Designing a minibinder against a DinB-like domain-containing protein

The target was a DinB-like domain-containing protein, and the sequence used may represent a single domain of it.

Target sequence: MESVFKTWKTSRNLYLAYFDKYTLVQLNKIPDGFSNNLIWNIGHVIVAQQALIYKLSDLQGYISGELFERYKSGTKPTEQTSENEVNELKDLLISLIEKTETDFNNEKFVTFNEKVTGTGFHLKTLKDSFEFNNYHEGLHLGLMMNIQKFV

The binding site spanned a helical surface and the loops around it, and design began from a 66-residue minibinder.

Starting binder sequence: QSVLEENSFMSEEEIFFFFAFTLESPEASEEQKKKAVEMIQRMKEEGFDLESLEFQFELFKKNVLN

In silico complex, binder last:
């Protein structure tokens, strides 16, 4: 598990850099032909990690229901993400690593709800979900590398 | 069973790009590439509107992979 957390921390720092590089307007821009923006992808990996690790473990996560509904799978930006919410997402990128690592070390994760796929990702255990999360954050970072060319 | 039900924690965007990236990977086997073609075709047959995703992927190949 040490290497999984190390990779995840590196991923989150790559995401964090976007807040320094791009303005609020750029983070919110949906380029022509695209269905989402930089800030949606950041919010999505935040809420997805909470679903993959906490919801699949029958645990209450650390994000609000409103934040989850805004960025969960299958959503699109419907309104501008405010400066206050951008700052909230920025703080969550790092704070959720610390909370999750603490909960893992304190053995809070007792049950896990298995998920199967046709893509070859089969989430049988919590460890599989942590590994998929690292892949998932890499996927969305790559999608953001495309979006950033047009903001 | 639908492609989305087979991959219940992944969105159609994530499933599409997973298989699209497989097709462009020099590390992917011919079997993996065949499966990727088949799965994208299933998405089209199931009524997914992949036009925006295909457009985004073509841009990705030109501007990120080059």
């Amino acid at each position: 598990m040490e290497s999984v957390f190390k990779t995840w921390k590196t991923s989150r720092n790559l995401y964090l850099a976007y807040f320094d590089k791009y303005t609020l307007v750029q983070l919110n821009k949906i380029p022509d032909g695209f269905s989402n923006n930089l800030i949606w992808n950041i919010g999505h990996v935040i809420v997805a990690q909470q679903a993959l690790i906490y919801k699949l473990s029958d645990l209450q996560g650390y994000i609000s229901g409103e934040l989850f509904e805004r960025y969960k799978s299958g959503t699109k930006p419907t309104e501008q993400t405010s400066e206050n919410e951008v700052n909230e997402l920025k703080d969550l990128l790092i704070s959720l690593i610390e909370k999750t690592e603490t909960d893992f070390n304190n053995e809070k994760f007792v049950t896990f709800n298995e998920k199967v796929t046709g893509t070859g990702f089969h989430l049988k255990t919590l460890k599989d979900s942590f590994e998929f999360n690292n892949y998932h954050e890499g996927l969305h970072l790559g999608l953001m590398m495309n979006i950033q060319k047009f903001v | 069973q639908s492609v989305l039900e087979e991959n219940s924690f992944m969105s159609e965007e994530e499933i599409f790009f997973f298989f699209a990236f497989t097709l462009e990977s020099p590390e992917a086997s011919e079997e993996q590439k065949k499966k990727a073609v088949e799965m994208i075709q299933r998405m089209k047959e199931e009524g997914f509107d992949l036009e925006s995703l295909e457009f985004q992927f073509e841009l990705f190949k030109k501007n990120v992979l080059n």

On the target, the site included a cluster of histidines (H44, H136, H140), a loop around G118 and T119, and a largely nonpolar stretch of helix from L139 to F150, near G33 and F34. The binder met these with its N-terminal loop and its first and third helices, while its second helix contributed K35. None of these binders was made or assayed, so all structures and binding effects are computed predictions. Each trial was built on, and compared with, the best design up to that point, called the parent.

1. S8E/E14D/F18H was predicted to strengthen binding greatly. In the binder's loop, S8 had only grazed target K115, whereas E8 formed a salt bridge with target K55. In the first helix, the shorter D14 kept the hydrogen bonds to target H136 and H140 but gave up the one to H44. Binder H18 stayed against target T119, exchanging the phenylalanine's contact with target F121 for a hydrogen bond to the T119 backbone. The binder's loop also settled differently, with F9 gaining contact with target A51 and a backbone hydrogen bond to target H44. The new charge pair and the reseated loop may both have helped, but no single change could be credited. All three were carried forward.

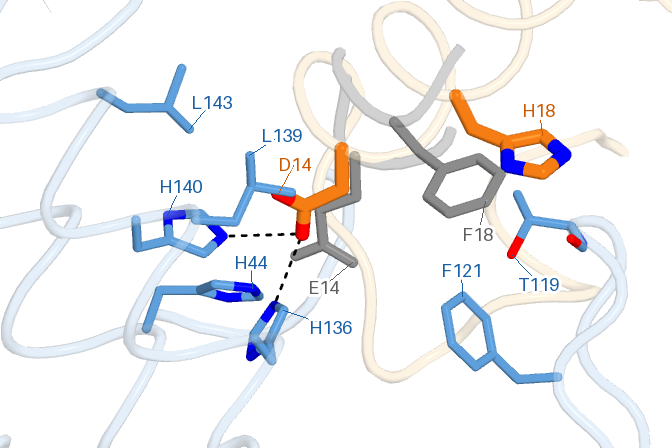
Binder changes E14D and F18H near target H44, T119, H136 and H140, with old side chains in gray, new ones in orange and target residues in blue. Throughout, dashed lines are the polar contacts of just the one model drawn; the text follows the consensus of the predictions, so the two can differ.

2. F9L/L59H came out behind in the prediction and was not kept. The ring of binder F9 had lain among target A51, L52, L56 and K115, with its backbone hydrogen-bonded to target H44 and H136. Leucine retained only the contacts with L52 and K115. In the binder's third helix, H59 still touched target F150 but lost the leucine's contact with target N146. A less well filled hydrophobic pocket, or a more polar group beside F150, could account for the decline.

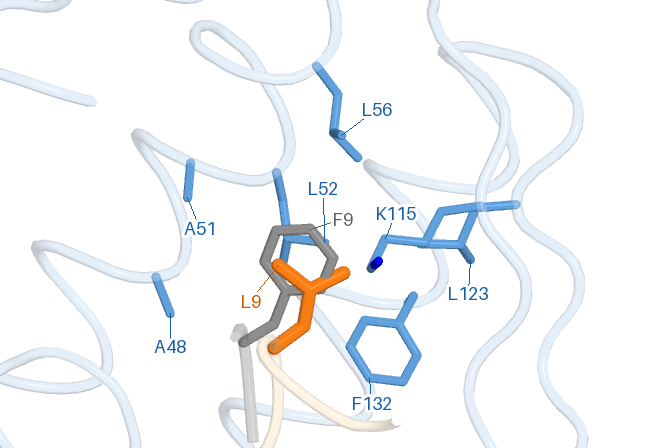
Binder change F9L among target A51, L52, L56, K115 and F132.

3. With F60K, predicted affinity was much lower, and the parent stayed. Binder F60, in the third helix, had rested against target L139 and G142, but the lysine variant could not be placed reliably on the target. A glycine in a helix leaves a shallow surface that a ring can cover. Putting a flexible, charged side chain there probably sacrificed that packing and added the cost of stripping water from the charge.

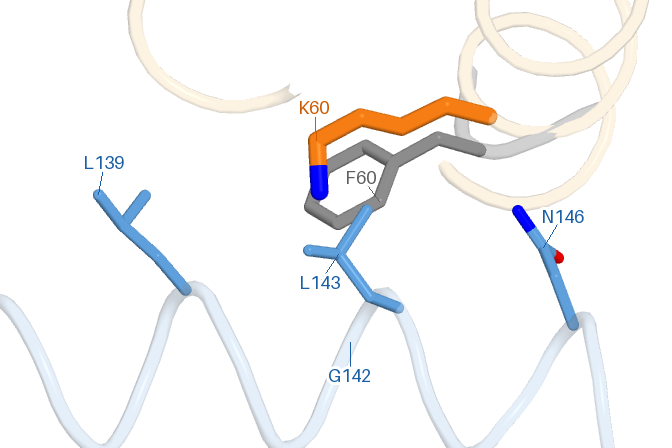
Binder change F60K beside target L139, G142, L143 and N146.

4. E6W/F9D was expected to reduce affinity sharply and was dropped. In the parent's loop, E6 had only brushed target G118, while F9 occupied the pocket lined by target A51, L52 and L56. No dependable complex emerged, so the new contacts were unknown. A carboxylate is a poor match for a leucine-lined pocket, making F9D the likelier cause, although the bulky tryptophan was not tested separately.

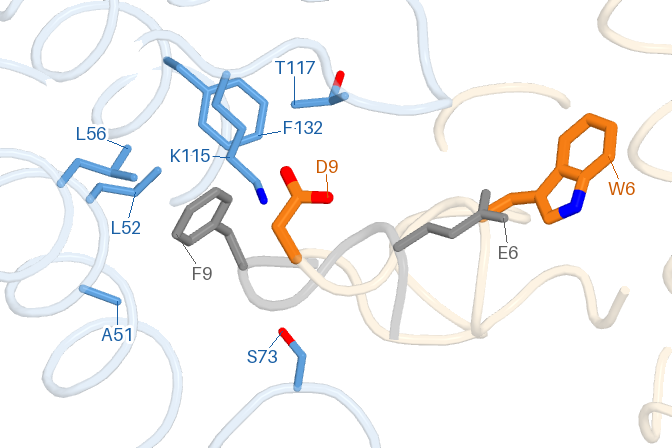
Binder changes F9D and E6W with target A51, L52, L56, S73 and K115.

5. F55Y/F60Y came out ahead in the prediction and became the parent. Both changes added a hydroxyl to a ring in the binder's third helix. Y55 remained against target G33 but left F34, which binder L59 now touched. Y60 still covered target G142, and its other partner shifted from L139 to N146. Elsewhere, the backbone of binder E6 and the side chain of binder K35 gained hydrogen bonds to the backbone of target G118. Tyrosine may suit these partly polar surroundings, but neither hydroxyl showed a hydrogen bond to the target, and their contributions were not separated.

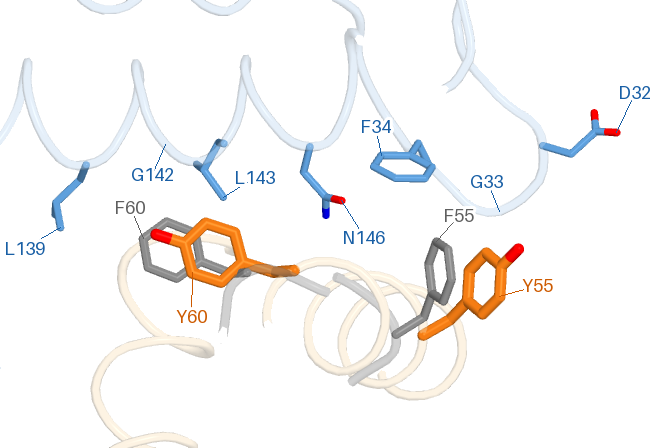
Binder changes F60Y and F55Y with target G33, F34, L139, G142 and N146.

6. E6R/F19N/Q56F was predicted to weaken binding severely and was discarded. In the parent, the E6 backbone had bonded to target G118, and F19 in the first helix had leaned on target T119. Binder Q56, in the third helix, had touched target F34 while its backbone bonded to target N146. The variant had no trustworthy bound arrangement, so the charge reversal, the lost ring and the added bulk all remained possible causes.

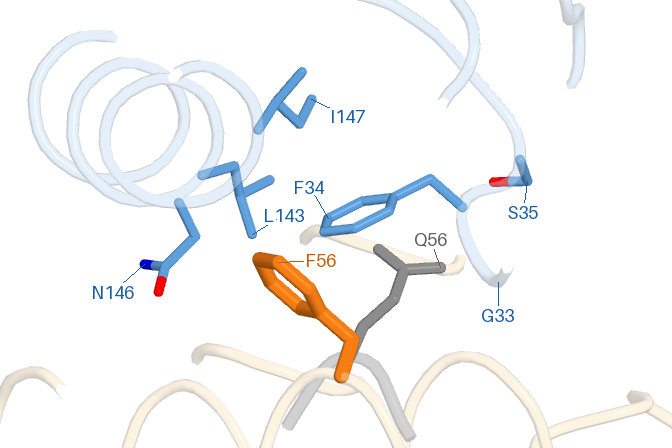
Binder change Q56F near target G33, F34, S35 and N146.

7. N7K fell far behind in the prediction, leaving the parent in place. Binder N7 had hydrogen-bonded to the backbone of target G118 and T119, tying one loop to the other. With lysine, the binder's placement became uncertain. Because this change was made alone, it suggested that the short amide provided a hydrogen-bonding geometry that a long, charged side chain could not reproduce.

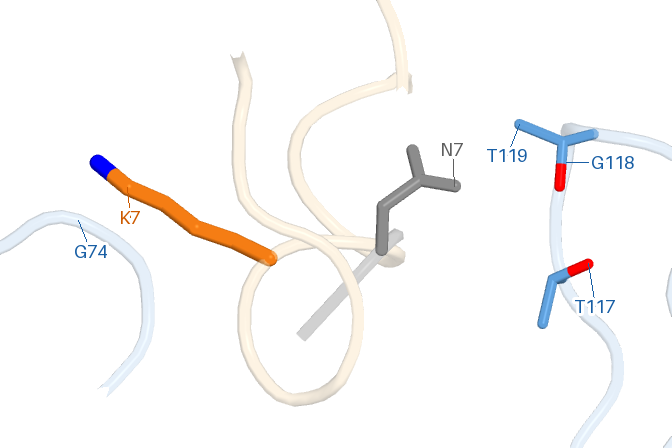
Binder change N7K beside target G74, T117, G118 and T119.

8. For E12L/E13S/F19S, predicted affinity was far lower, and none of the changes was kept. All lay in the binder's first helix, where E12 had formed a salt bridge with target K76, E13 had bonded to target S35 and touched L143, and F19 had met target T119. The complex could no longer be modelled with confidence. Losing charge pairing and side-chain reach together probably left this helix poorly anchored.

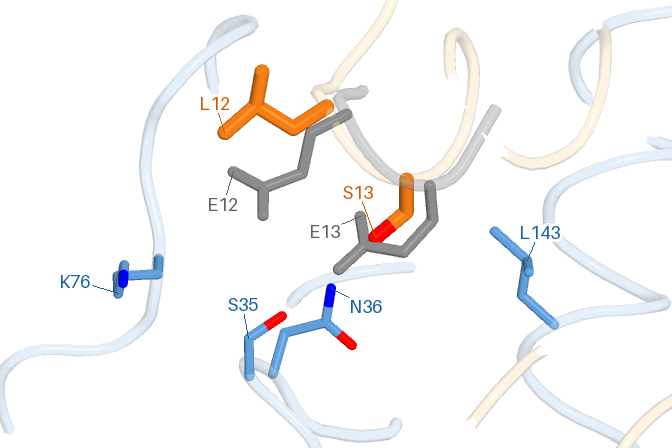
Binder changes E13S and E12L with target S35, N36, K76 and L143.

9. F19I was expected to reduce affinity and was set aside. The binder's phenylalanine had lain against target T119, whereas isoleucine made no lasting contact with the target. Binder K35 also lost its hydrogen bond to target G118, although binder N7 gained contacts with the same loop. The shorter, branched side chain apparently lacked the ring's reach, so hydrophobicity alone did not seem sufficient here.

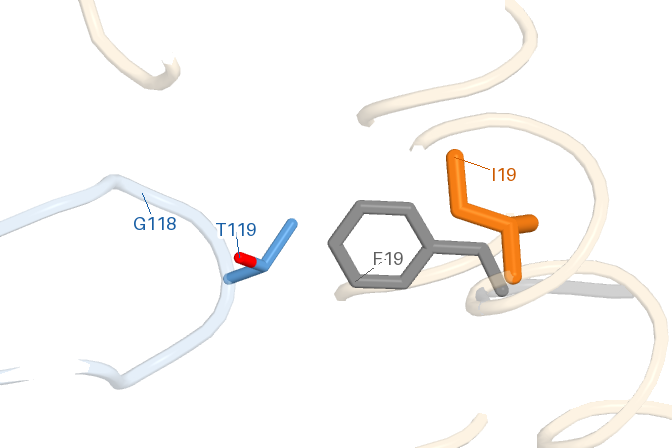
Binder change F19I next to target G118 and T119.

10. Y60W was predicted to weaken binding greatly, so tyrosine stayed. Binder Y60 had contacted target G142 and N146, but tryptophan kept only N146. The larger ring system probably could not sit closely over the glycine. Together with F60K, this suggested that the position favored an aromatic ring of a particular size.

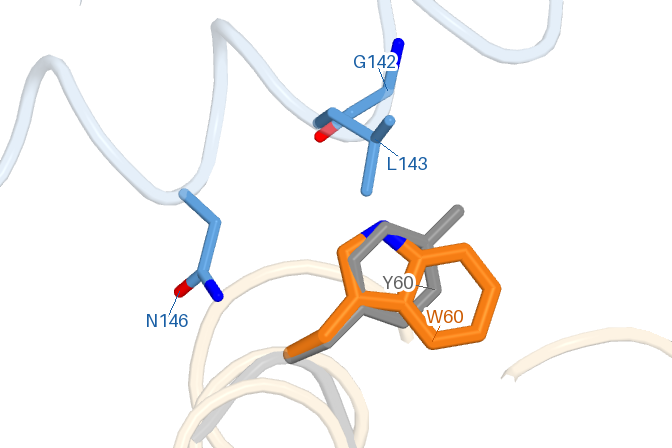
Binder change Y60W beside target G142, L143 and N146.

11. E6S/V64L came out far behind in the prediction and was not adopted. Binder S6 preserved the backbone hydrogen bond to target G118. Near the end of the third helix, however, L64 lost the contacts that valine had made with target M145 and N146. Binder Y60 also left target N146, and binder K35 released target G118, while binder N63 gained hydrogen bonds to target N146 and K149. Leucine may have fitted less well than the compact valine, though removing the charge at position 6 could also have mattered.

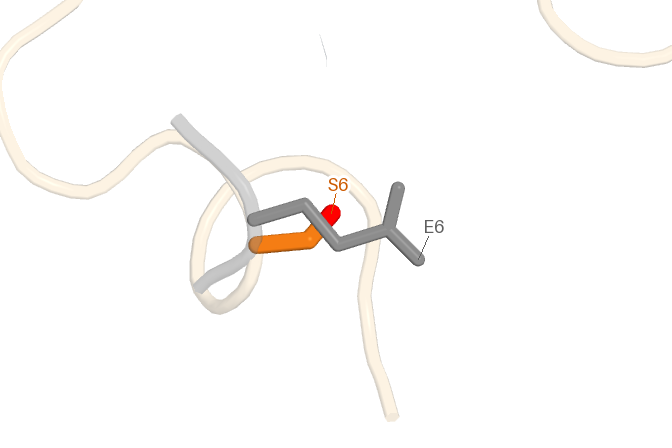
Binder change E6S, with no target residue near enough to be drawn.

12. With E8H/Y60L, predicted affinity was much lower, and the parent was retained. Binder E8 had been paired with target K115 in this parent, but histidine only skimmed target S73 and K115. Binder L60 kept contact with target G142 and lost N146. The binder's loop also lost hydrogen bonds to the backbone of target G118 and T119. A mostly neutral histidine is a poor substitute for an acid beside lysine, and leucine lacks a flat ring, so either change could have contributed.

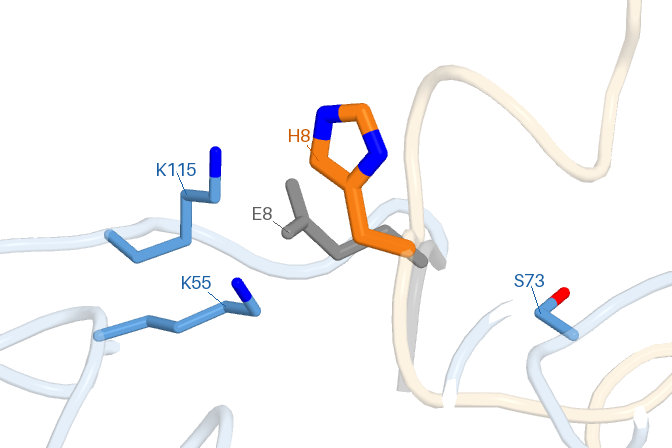
Binder change E8H near target K55, S73 and K115.

13. D14E/Y55F/Q56H was expected to reduce affinity substantially and was rejected. In the parent, D14 had bonded to target H136 and H140, Y55 had touched target G33, and Q56 had engaged target F34 and N146. No reliable bound structure was available for comparison. Both E14 and F55 had been accommodated in the starting design, which cast some suspicion on Q56H, but those reversions might have behaved differently in the altered binder.

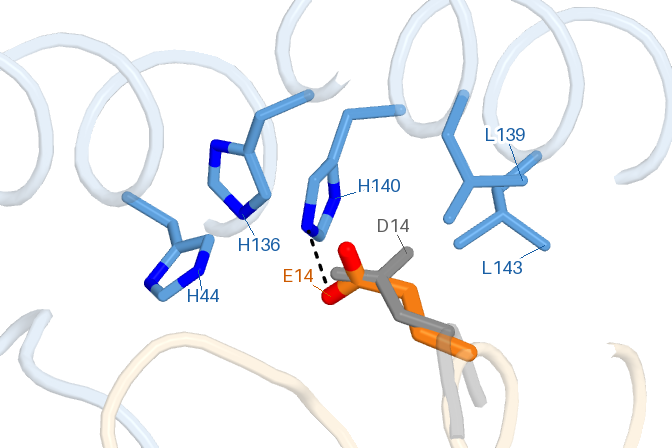
Binder change D14E among target H44, H136, L139 and H140.

14. E6T/Q56L was predicted to weaken binding sharply and went no further. Binder E6 and Q56 had made their hydrogen bonds, to target G118 and N146 respectively, through backbone atoms that the replacements also possessed. Even so, the variant found no convincing position on the target. The side chains therefore seemed to matter, perhaps through the fit of glutamine against target F34 or the effect of a branched threonine on the binder's loop.

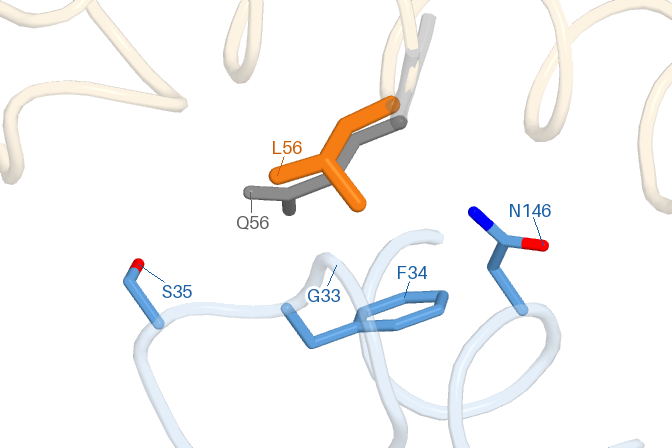
Binder change Q56L beside target G33, F34, S35 and N146.

15. N7D/M10L/V64L came out behind in the prediction and was not carried forward. Binder D7 touched target K115 instead of bonding to the backbone of G118 and T119. Binder L10 kept its backbone bond to target S73 and its contact with F132, but shifted from target T119 to T117 and G118. Binder L64 again lost target M145 and N146. Unlike asparagine, a charged aspartate side chain cannot donate a hydrogen bond, which may explain the loop's rearrangement, though its share of the outcome was not isolated.

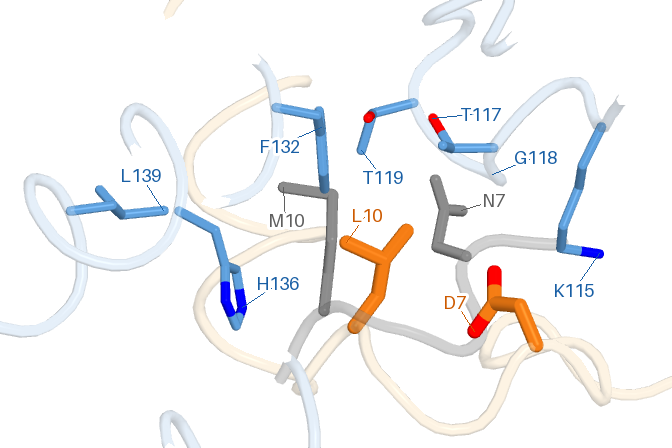
Binder changes M10L and N7D with target K115, T117, G118, T119 and F132.

16. For E8G/H18F/Y60F, predicted affinity was lower, and the parent stood. Glycine removed the binder's salt bridge to target K115, and binder M10 lost contact with target T119. The new phenylalanines kept their predecessors' partners, target T119 for F18 and target G142 and N146 for F60. The missing charge and a more flexible loop offered the most visible explanation, although the less polar rings may also have played a part.

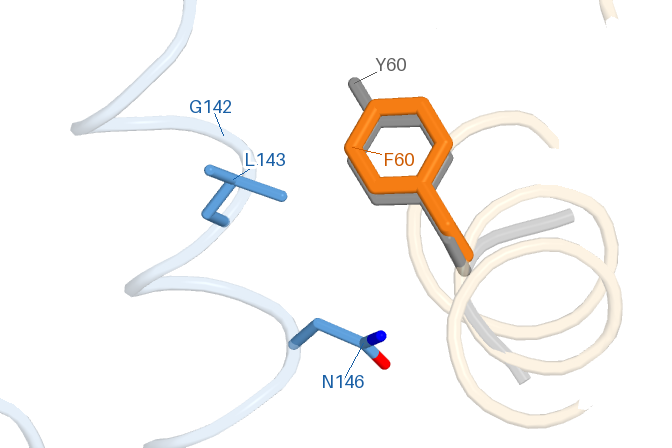
Binder change Y60F next to target G142, L143 and N146.

17. E6D/E8N/L59F was expected to reduce affinity greatly and was dropped. Binder D6 lost the backbone bond to target G118. Binder N8 exchanged the salt bridge with target K115 for a contact with target K72 and a backbone bond to S73, while binder F9 moved from target A51 and L56 toward T117 and F132. In the third helix, F59 kept target F150 and reached N146 and K149, but left F34. The new contacts apparently did not make up for those displaced.

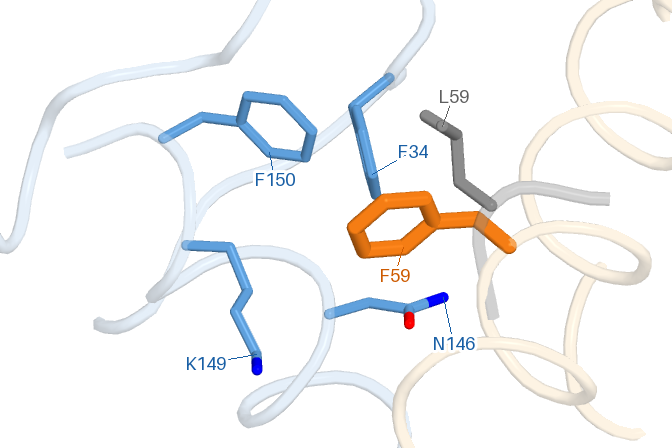
Binder change L59F among target F34, N146, K149 and F150.

18. D14E/I15V/Y60F finished far behind in the prediction and was discarded. Binder E14 still hydrogen-bonded to target H136 and H140 but no longer packed closely against H140. Next to it, V15 just brushed target T119, where isoleucine had made no persistent contact. Binder F60 stayed over target G142 and shifted from N146 to L139. Binder E6, F19 and K35 all lost contacts with the target's G118–T119 loop. The longer acid may have displaced the first helix, but D14E was never tried alone.

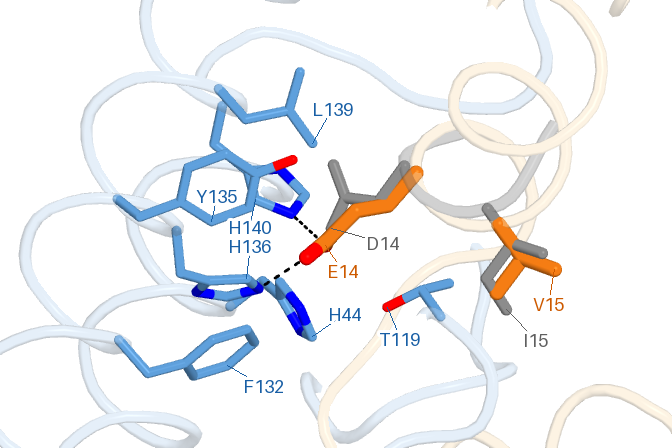
Binder changes D14E and I15V with target H44, T119, H136, L139 and H140.

19. E54R was predicted to strengthen binding and was kept. Neither glutamate nor arginine at this position in the binder's third helix made sustained contact with the target. The only gain was elsewhere, between binder N7 and target G118, so the contacts did not readily explain the result. An effect on the binder's overall charge or its own fold was possible.

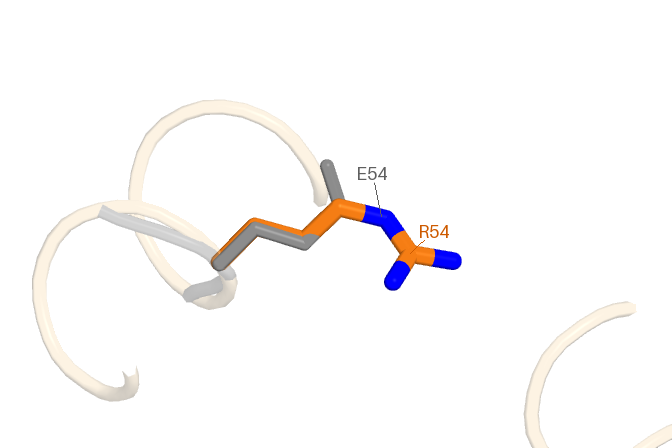
Binder change E54R, with no target residue close enough to appear.

The best design was the one from trial 19, which carried S8E/E14D/F18H/E54R/F55Y/F60Y. It came out far ahead of the starting binder in the prediction, and its interface was modelled with confidence.

Final binder sequence: QSVLEENEFMSEEDIFFHFAFTLESPEASEEQKKKAVEMIQRMKEEGFDLESLRYQFELYKKNVLN

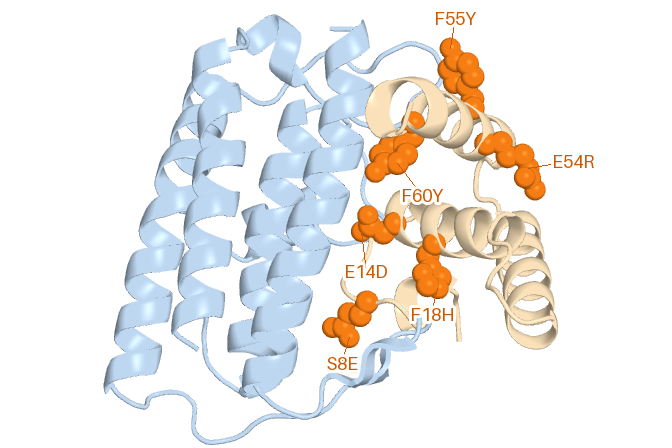
The whole final complex, with the target in pale blue, the binder in pale orange and the side chains that differ from the start as orange spheres.

In the binder's N-terminal loop, the predictions favored asparagine at position 7 to bond with the backbone of target G118 and T119, glutamate at 8 to pair with target K55 and K115, and phenylalanine at 9 to fill the pocket at target A51, L52 and L56. In the first helix, they favored acids at 12 and 13 facing target K76 and N36, a short aspartate at 14 facing target H136 and H140, and histidine at 18 and phenylalanine at 19 against target T119. In the third helix, they favored a single aromatic ring at 60, tyrosine in the best design, over target G142 and N146. Around it, binder Y55, Q56 and L59 covered target G33, F34 and F150, a compact V64 met target M145, and arginine was preferred to glutamate at 54 without a lasting contact of its own.

The clearest things to avoid, each predicted to weaken binding as a lone change, were lysine at binder position 7, isoleucine at 19, and lysine or tryptophan at 60. With less certainty, because they came only in combinations, the predictions also disfavored removing the acids at 8, 12 and 13, lengthening D14, enlarging V64, and replacing binder E6, F9, Q56 or L59.